Mutations in a minibinder against Streptomyces sigma-24

The target was RNA polymerase subunit sigma-24 from Streptomyces, possibly a single domain of it.

Target sequence: MPQLTRFLVRIGATPFEAADAAHEAFTVAIERWDSIREPRAWLRKVAHRCYLRQTGQRDTPYDPVPDRPGGTCPIAYVTLKEGNQRVLNALAKLPPLQRHVMAWAQDGFTDREIAQALGMREAAVRKNRSRARLRLQQTLVEETGGRDE

Starting binder sequence: NAIRELLEALLEYFEFVIALLEHSPNATPELIAEVREAYDALKAIFDEYVASSSPSSPDAPRETPEAARKIWPEYEKFNASKFLEVIREGAQ

Modelled complex:
Amino acid sequence: MPQLTRFLVRIGATPFEAADAAHEAFTVAIERWDSIREPRAWLRKVAHRCYLRQTGQRDTPYDPVPDRPGGTCPIAYVTLKEGNQRVLNALAKLPPLQRHVMAWAQDGFTDREIAQALGMREAAVRKNRSRARLRLQQTLVEETGGRDE
Amino acid sequence: NAIRELLEALLEYFEFVIALLEHSPNATPELIAEVREAYDALKAIFDEYVASSSPSSPDAPRETPEAARKIWPEYEKFNASKFLEVIREGAQ
Repeated sequence: MPQLTRFLVRIGATPFEAADAAHEAFTVAIERWDSIREPRAWLRKVAHRCYLRQTGQRDTPYDPVPDRPGGTCPIAYVTLKEGNQRVLNALAKLPPLQRHVMAWAQDGFTDREIAQALGMREAAVRKNRSRARLRLQQTLVEETGGRDE
Repeated sequence: NAIRELLEALLEYFEFVIALLEHSPNATPELIAEVREAYDALKAIFDEYVASSSPSSPDAPRETPEAARKIWPEYEKFNASKFLEVIREGAQ
């Protein structure tokens, strides 16, 4: 799975939402490709913003708690083709901030880079990353014996 | 290095689009062939760029902007939004 679209799917995008957001991010990149110094981070920041705008979402703390944590149905198309269903389901159960931090971390970004991208303190990123990792491990262990035949 | 990363990301994006089209009920064989041609063209430009940008040595070659500049016209020529529209319709 491509790294940028995989990042978007990990934060809750459907496969076509991820493709749309990535397409718009590359369209923006065309006009300034010579000046993009850190493309991996830049593309994720732009594509995430495009995704939120395209889907009408806002990352605001006053929003009601979603009925469906992580929006598992947006990954149904991808899960038909990917062996990552358990990981995606585990990510979907994370609180939104922990899921976002883990999506960046799984792509190899440092706590400092994540903090800068999300407008957070580096210490807060470390705590969210640690909590996310623990929750993922617990969920994946709990679900290890549940693989359908 | 930055240009290489952008080109790699773009190729990975096209691989994702091809995979979606191959599983979309509205994609025709002609449309799938069209996007594969776009991917092959981009891949050829990327391979040319990599060949001209050889891995580091004391006098490592600089990036070749001409090769990288070929990518964006090829990207626009195939109109990725056309393929995305077919994928979106098939997901409805």

All structures and binding effects described here were computed, not measured.

1. The first step changed binder glycine 90, in helix 4, to phenylalanine. The glycine had no lasting contact with the target. The mutant came out behind the starting design in the prediction, so the start remained the reference, the design on which the next step was built. Binder Phe90 and Ile87 both settled against target Phe16, and these added contacts did not explain the loss.

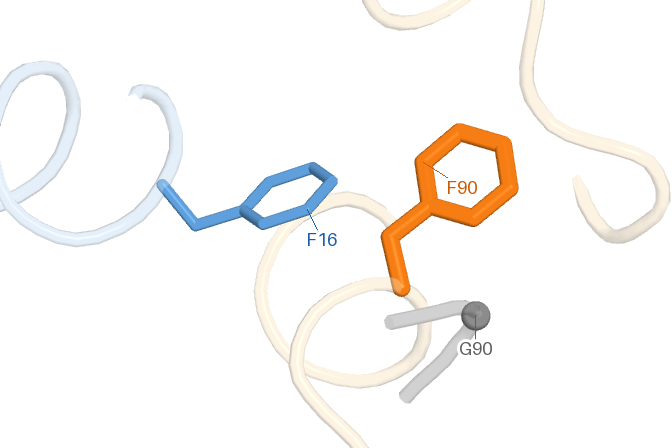
Binder glycine 90 (gray) to phenylalanine (orange), with target Phe16 in blue. In every panel, a dashed line is a polar contact in that particular model; the discussion ignores those that don't recur across predictions.

2. Binder glutamate 76 went to aspartate, serine 81 to lysine and arginine 88 to isoleucine. Glu76 had no stable target contact, Ser81 grazed target His23, and Arg88 lay against target Phe16. The prediction put this set behind the reference, and it was dropped. Asp76 stayed off the target, Lys81 reached target His23, and binder Ile88 and Ile87 met target Phe16. Shortening the arginine and removing its charge may have hurt, but the mutations were not separated.

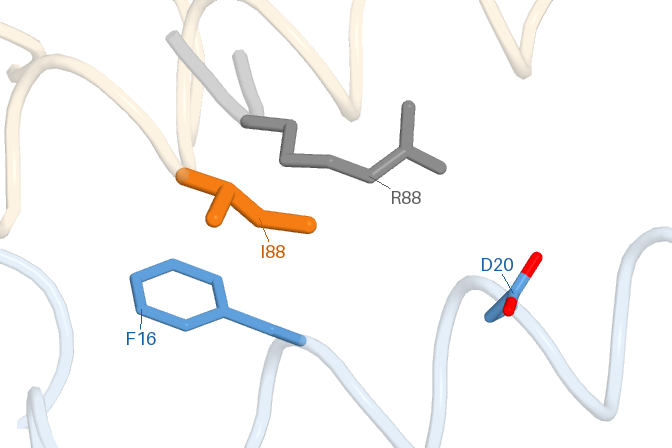
Binder arginine 88 to isoleucine, with target Phe16 and Asp20.

3. This step combined binder alanine 2 to leucine, glutamate 12 to serine and proline 65 to alanine. Ala2 had rested on target Pro39 and Glu12 on target Pro2, while Pro65 made no regular contact. The combination fell behind in the prediction and was not kept. Leu2 touched target Ile36 and Pro39, Ser12 hydrogen-bonded to target Gln3, and Ala65 only brushed target Trp33 and Asp34. These contacts did not single out a cause.

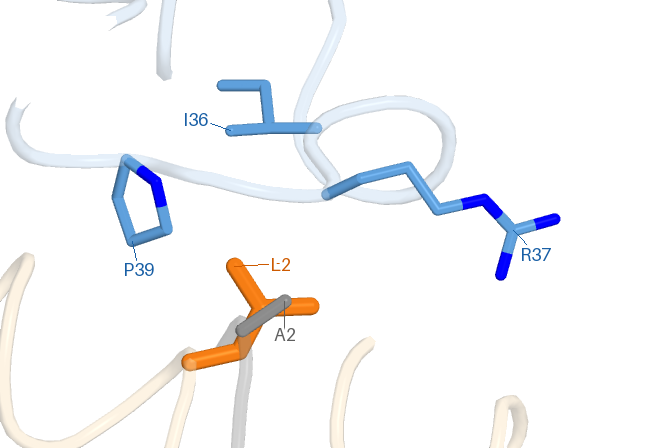
Binder alanine 2 to leucine, with target Ile36, Arg37 and Pro39.

4. Binder alanine 2, next to target Pro39 at the start of helix 1, was changed to leucine alone. It too came out behind in the prediction, and the reference stood. Leu2 lay against target Arg37 and Pro39, while binder Leu6 lost target Ile36. A larger side chain may have nudged the end of the helix away from this part of the target.

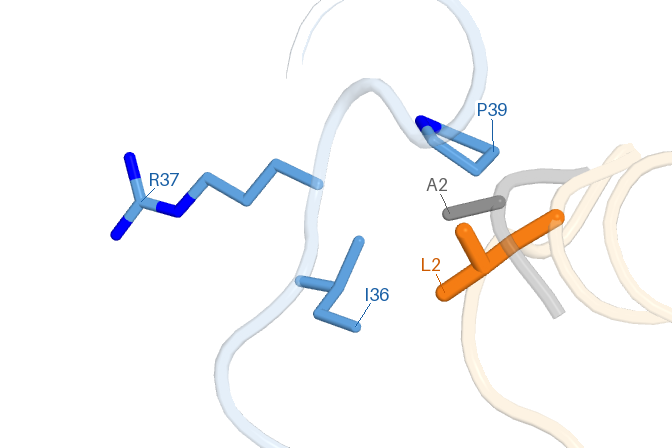
Binder alanine 2 to leucine as a single mutation, with target Ile36, Arg37 and Pro39.

5. The next mutations were binder phenylalanine 16 to histidine, tyrosine 75 to threonine and serine 81 to phenylalanine. Binder Phe16 had sat among target Met1, Pro2, Thr5, Pro15 and Ala19. Tyr75 had touched target Phe26 and Ile30 and hydrogen-bonded to target His23, which Ser81 skimmed. In the prediction the reference stayed ahead. His16 hydrogen-bonded to target Thr5 and the Pro15 backbone but lost Met1 and Pro2. Phe81 met target His23, and Thr75 had no lasting contact. The new interactions probably did not make up for the loss of two well-placed aromatic rings.

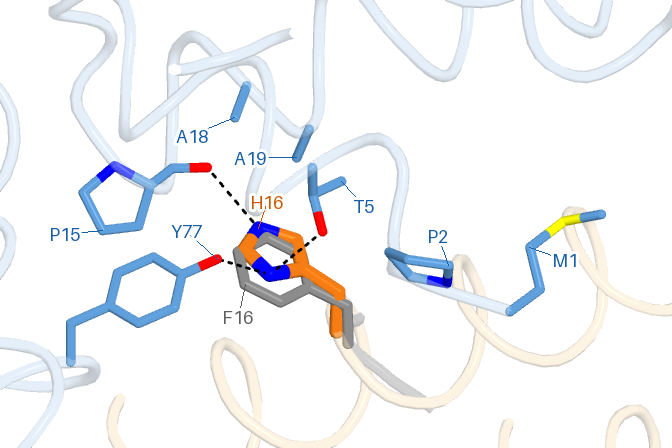
Binder phenylalanine 16 to histidine, with target residues including Met1, Pro2, Thr5, Pro15 and Ala19.

6. Binder arginine 69, a helix 3 residue without a settled target contact, became lysine. The prediction placed the variant about level with the reference, which was retained. Lys69 also stayed off the target, as suited a neutral exchange of positive side chains. Binder Leu6 lost target Ile36 and binder Phe16 lost target Met1, suggesting that those contacts mattered little.

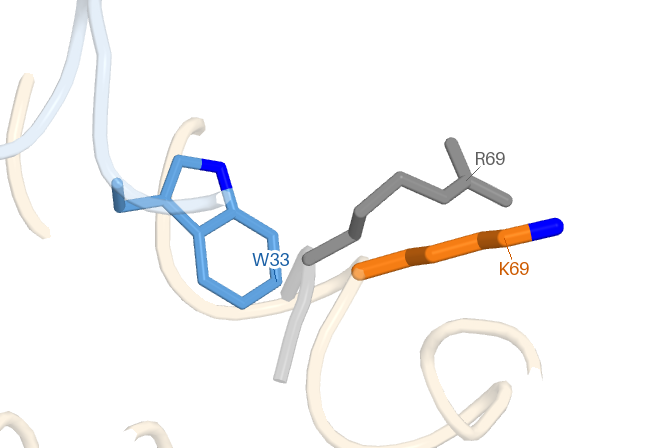
Binder arginine 69 to lysine, with target Trp33.

7. Binder glutamate 5 was changed to aspartate, phenylalanine 16 to glycine and arginine 69 to tyrosine. Glu5 had touched target Pro39, Phe16 had covered the patch around target Thr5, Pro15 and Ala19, and Arg69 had no regular partner. This variant finished behind in the prediction and was discarded. Asp5 kept target Pro39 and Tyr69 hydrogen-bonded to target Asp34, but Gly16 only grazed target Pro2. Removing the ring was the likeliest cost, since glycine buries little surface and also tends to weaken a helix.

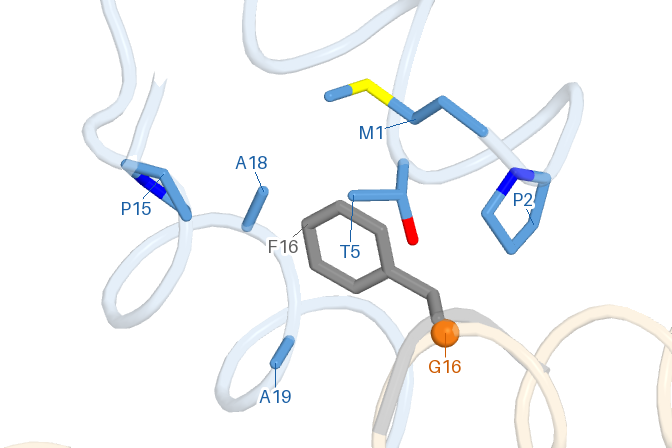
Binder phenylalanine 16 to glycine, with target Met1, Pro2, Thr5, Pro15, Ala18 and Ala19.

8. Binder proline 65, in helix 3, went to histidine. The proline had made no sustained contact with the target. The mutant came out ahead in the prediction and became the reference. His65 lay against target Trp33 and Asp34, and further along the helix binder Trp72 gained target Phe26 and binder Glu76 gained target Ile30. The contacts lost in step 6 disappeared here too. The histidine ring probably reached a loop that proline could not and helped seat helix 3, whereas the alanine of step 3 had scarcely reached it.

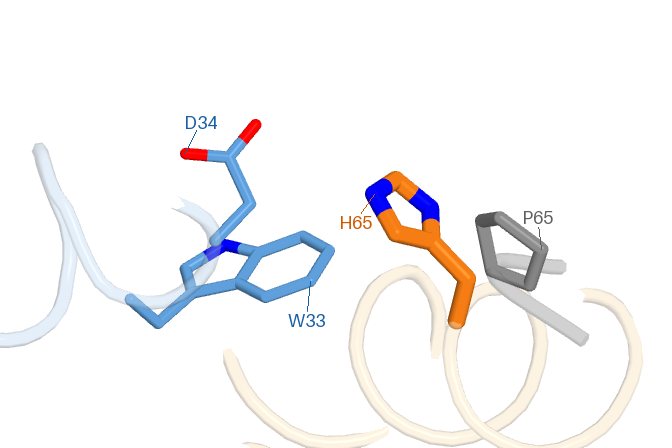
Binder proline 65 to histidine, with target Trp33 and Asp34.

9. Binder glutamate 76, now resting on target Ile30, was changed to glutamine. The prediction left it behind the new reference, so glutamate stayed. Gln76 still touched target Ile30, binder Phe16 regained target Met1, and binder Arg88 formed a salt bridge with target Asp20, but binder Trp72 lost target Phe26. That lost aromatic contact, or the missing negative charge, may have outweighed the gains.

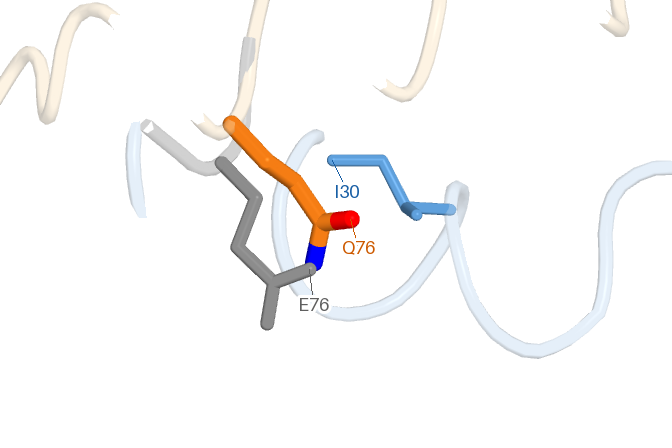
Binder glutamate 76 to glutamine, with target Ile30.

10. This step took binder alanine 2 to tryptophan, glutamate 12 to isoleucine and serine 81 to tyrosine. Ala2 had sat against target Arg37 and Pro39, Glu12 had brushed target Pro2 and Gln3, and Ser81 had skimmed target His23. The set came out far behind in the prediction and was dropped. Trp2 spread over target Trp33, Ile36 and Pro39, Ile12 met target Pro2, and Tyr81 met target His23. However, binder Leu6 lost target Trp33 and Pro39, and binder Trp72 lost target Phe26. The tryptophan plausibly displaced Leu6, in line with the cost of leucine at position 2, though the other mutations may have contributed.

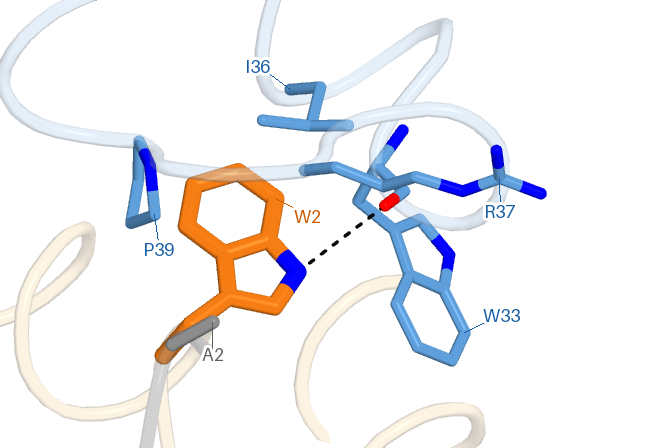
Binder alanine 2 to tryptophan, with target Trp33, Ile36, Arg37 and Pro39.

11. Binder alanine 9, which faced target Phe26 from helix 1, became methionine. The reference remained ahead in the prediction. Met9 kept target Phe26 and extended to Gln3, Arg40 and Leu43, but binder Phe16 lost target Pro15 and Ala19, and binder Trp72 lost target Phe26. The long side chain seemed to act as a wedge where a methyl group had allowed a close fit.

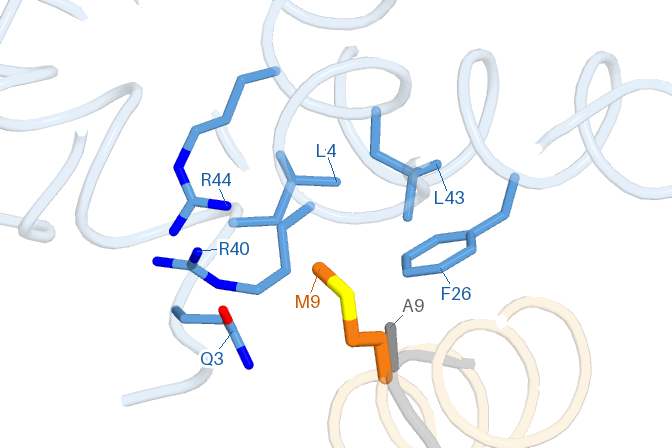
Binder alanine 9 to methionine, with target residues including Gln3, Phe26, Arg40 and Leu43.

12. Binder alanine 2 went to proline, glutamate 12 to glutamine and isoleucine 87 to leucine. Ala2 had touched target Arg37 and Pro39, while Glu12 had only glancing contact with target Pro2 and Gln3, as did Ile87 with target Phe16. The prediction put this combination ahead, and it was carried forward as the reference. Binder Pro2 kept the alanine's partners, Gln12 settled on target Gln3, and Leu87 on target Phe16. Binder Arg88 also formed a salt bridge with target Asp20. Proline is compact and well tolerated at the start of a helix, and leucine may have fitted the target ring better, but no single mutation could be credited.

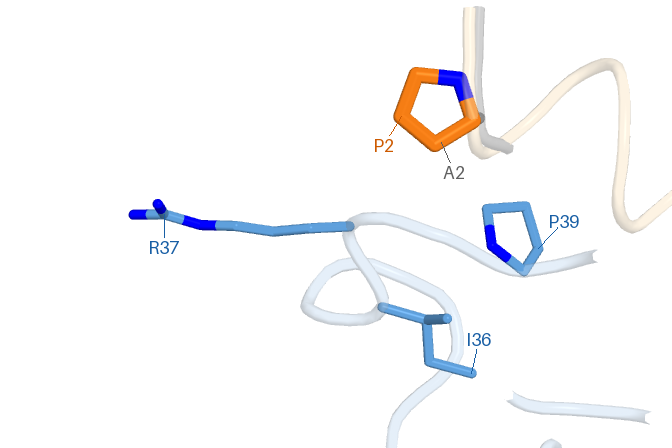
Binder alanine 2 to proline, with target Ile36, Arg37 and Pro39.

13. Binder histidine 23, in faint contact with target Ile75 and Val78, was changed to methionine. It landed behind the reference in the prediction and was not adopted. Met23 made equally faint contact with target Ala76 and Leu80, which left the result unexplained.

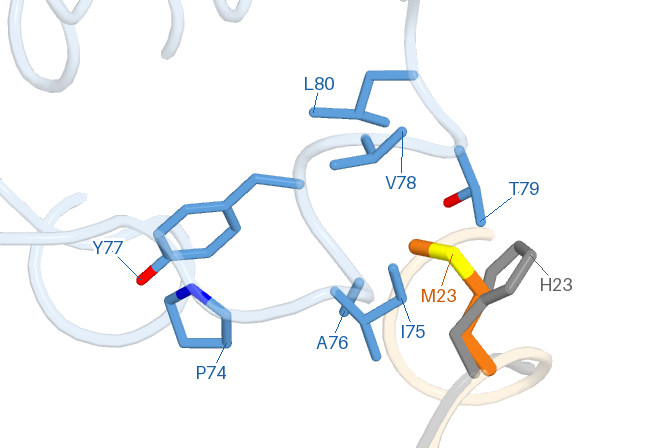
Binder histidine 23 to methionine, with the target stretch from Pro74 to Leu80.

14. The mutations here were binder leucine 6 to tyrosine, tyrosine 75 to phenylalanine and alanine 91 to arginine. Leu6 had nestled among target Trp33, Pro39 and Leu43. Tyr75 had hydrogen-bonded to target His23 and touched Phe26 and Ile30, and Ala91 had grazed target Phe16. Together the mutations came out behind in the prediction, leaving the reference unchanged. Tyr6 added target Phe26 and Ala29, Phe75 kept its ring contacts and added others without the hydrogen bond, and Arg91 made a salt bridge to target Asp20 and a hydrogen bond to the target Gln54 backbone. Binder His65 and Arg69 both lost target Trp33, and binder Pro2 lost target Arg37. Crowding by Tyr6 or the missing hydroxyl at position 75 could have been responsible.

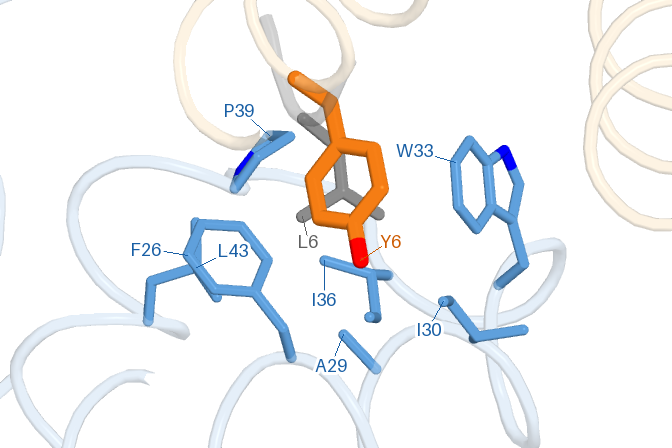
Binder leucine 6 to tyrosine, with target residues including Phe26, Ala29, Trp33, Pro39 and Leu43.

15. Binder phenylalanine 16 was changed to valine, leucine 87 to phenylalanine and arginine 88 to proline. Binder Phe16 had covered target Thr5, Pro15 and Ala19. Leu87 and Arg88 had leaned on target Phe16, with Arg88 also paired to target Asp20. The prediction placed the variant behind, and it was set aside. Val16 touched target Leu80 in place of the old patch, Phe87 reached target Phe16, Ala19 and Asp20, and Pro88 had no lasting contact. Binder Leu84 lost target Ala19, Asp20 and His23. Both the vacated patch and a proline within helix 4 were plausible causes.

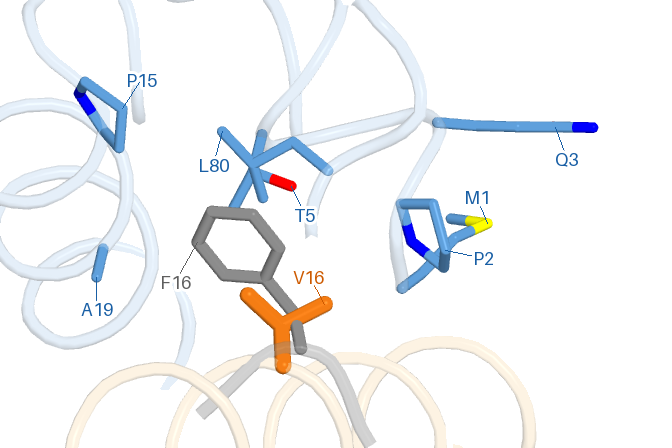
Binder phenylalanine 16 to valine, with target residues including Thr5, Pro15, Ala19 and Leu80.

16. Binder arginine 88, the partner of target Phe16 and Asp20, was changed to proline alone. This mutant fell far behind the reference in the prediction and was rejected. Pro88 still touched target Phe16, but the salt bridge was gone. Binder Trp72 also lost target Phe26 and Ala29, and binder Tyr75 lost its hydrogen bond to target His23. Proline lacks the backbone hydrogen that a helix needs after its first turn, so it may have distorted helix 4 and shifted helix 3. Why it cost more alone than in step 15 was unclear.

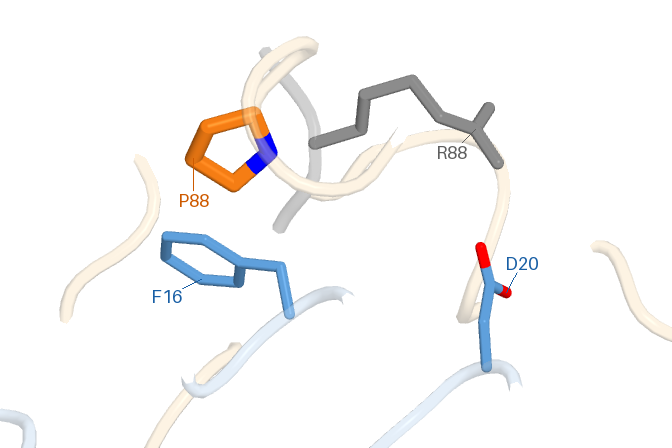
Binder arginine 88 to proline, with target Phe16 and Asp20.

The best design was the reference from step 12, carrying alanine 2 to proline, glutamate 12 to glutamine, proline 65 to histidine and isoleucine 87 to leucine. It came out far ahead of the start in the prediction, and its interface was modelled with confidence.

Final binder sequence: NPIRELLEALLQYFEFVIALLEHSPNATPELIAEVREAYDALKAIFDEYVASSSPSSPDAPRETHEAARKIWPEYEKFNASKFLEVLREGAQ

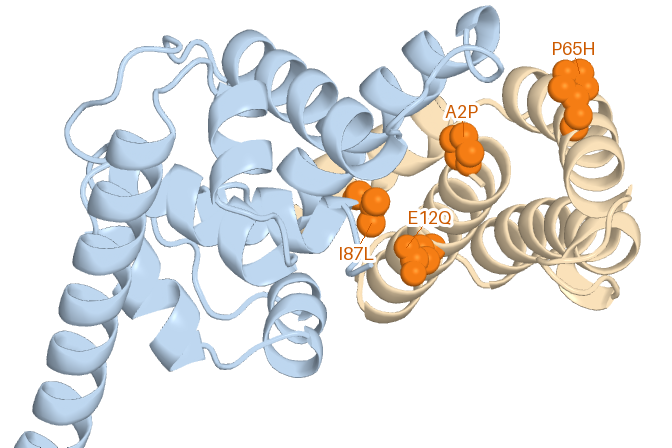
The final complex, with the target in pale blue, the binder in pale orange and the side chains that differ from the start as orange spheres.

Against this target, the predictions favored close hydrophobic packing along binder helix 1: Ile3 and Leu6 at target Trp33, a small Ala9 with Leu10 at target Phe26, and Tyr13 hydrogen-bonded to the target Ala19 backbone. They also favored a compact residue at binder position 2, and apparently a nonpolar ring at position 16 over target Thr5, Pro15 and Ala19, though that ring was only replaced alongside other mutations.

On binder helix 3 they favored rings: His65 at target Trp33, the only gain traced to a single mutation, Trp72 across target Phe26 and Ile30, and Tyr75 bonded to target His23. Glutamate was preferred to glutamine at binder position 76. On helix 4, the favored arrangement set binder Leu84 and Leu87 against target Phe16 and paired a positive Arg88 with target Asp20. The predictions went against bulk at binder positions 2 and 9, phenylalanine at 90 and proline at 88, and new contacts seldom paid when they came at the expense of these anchors.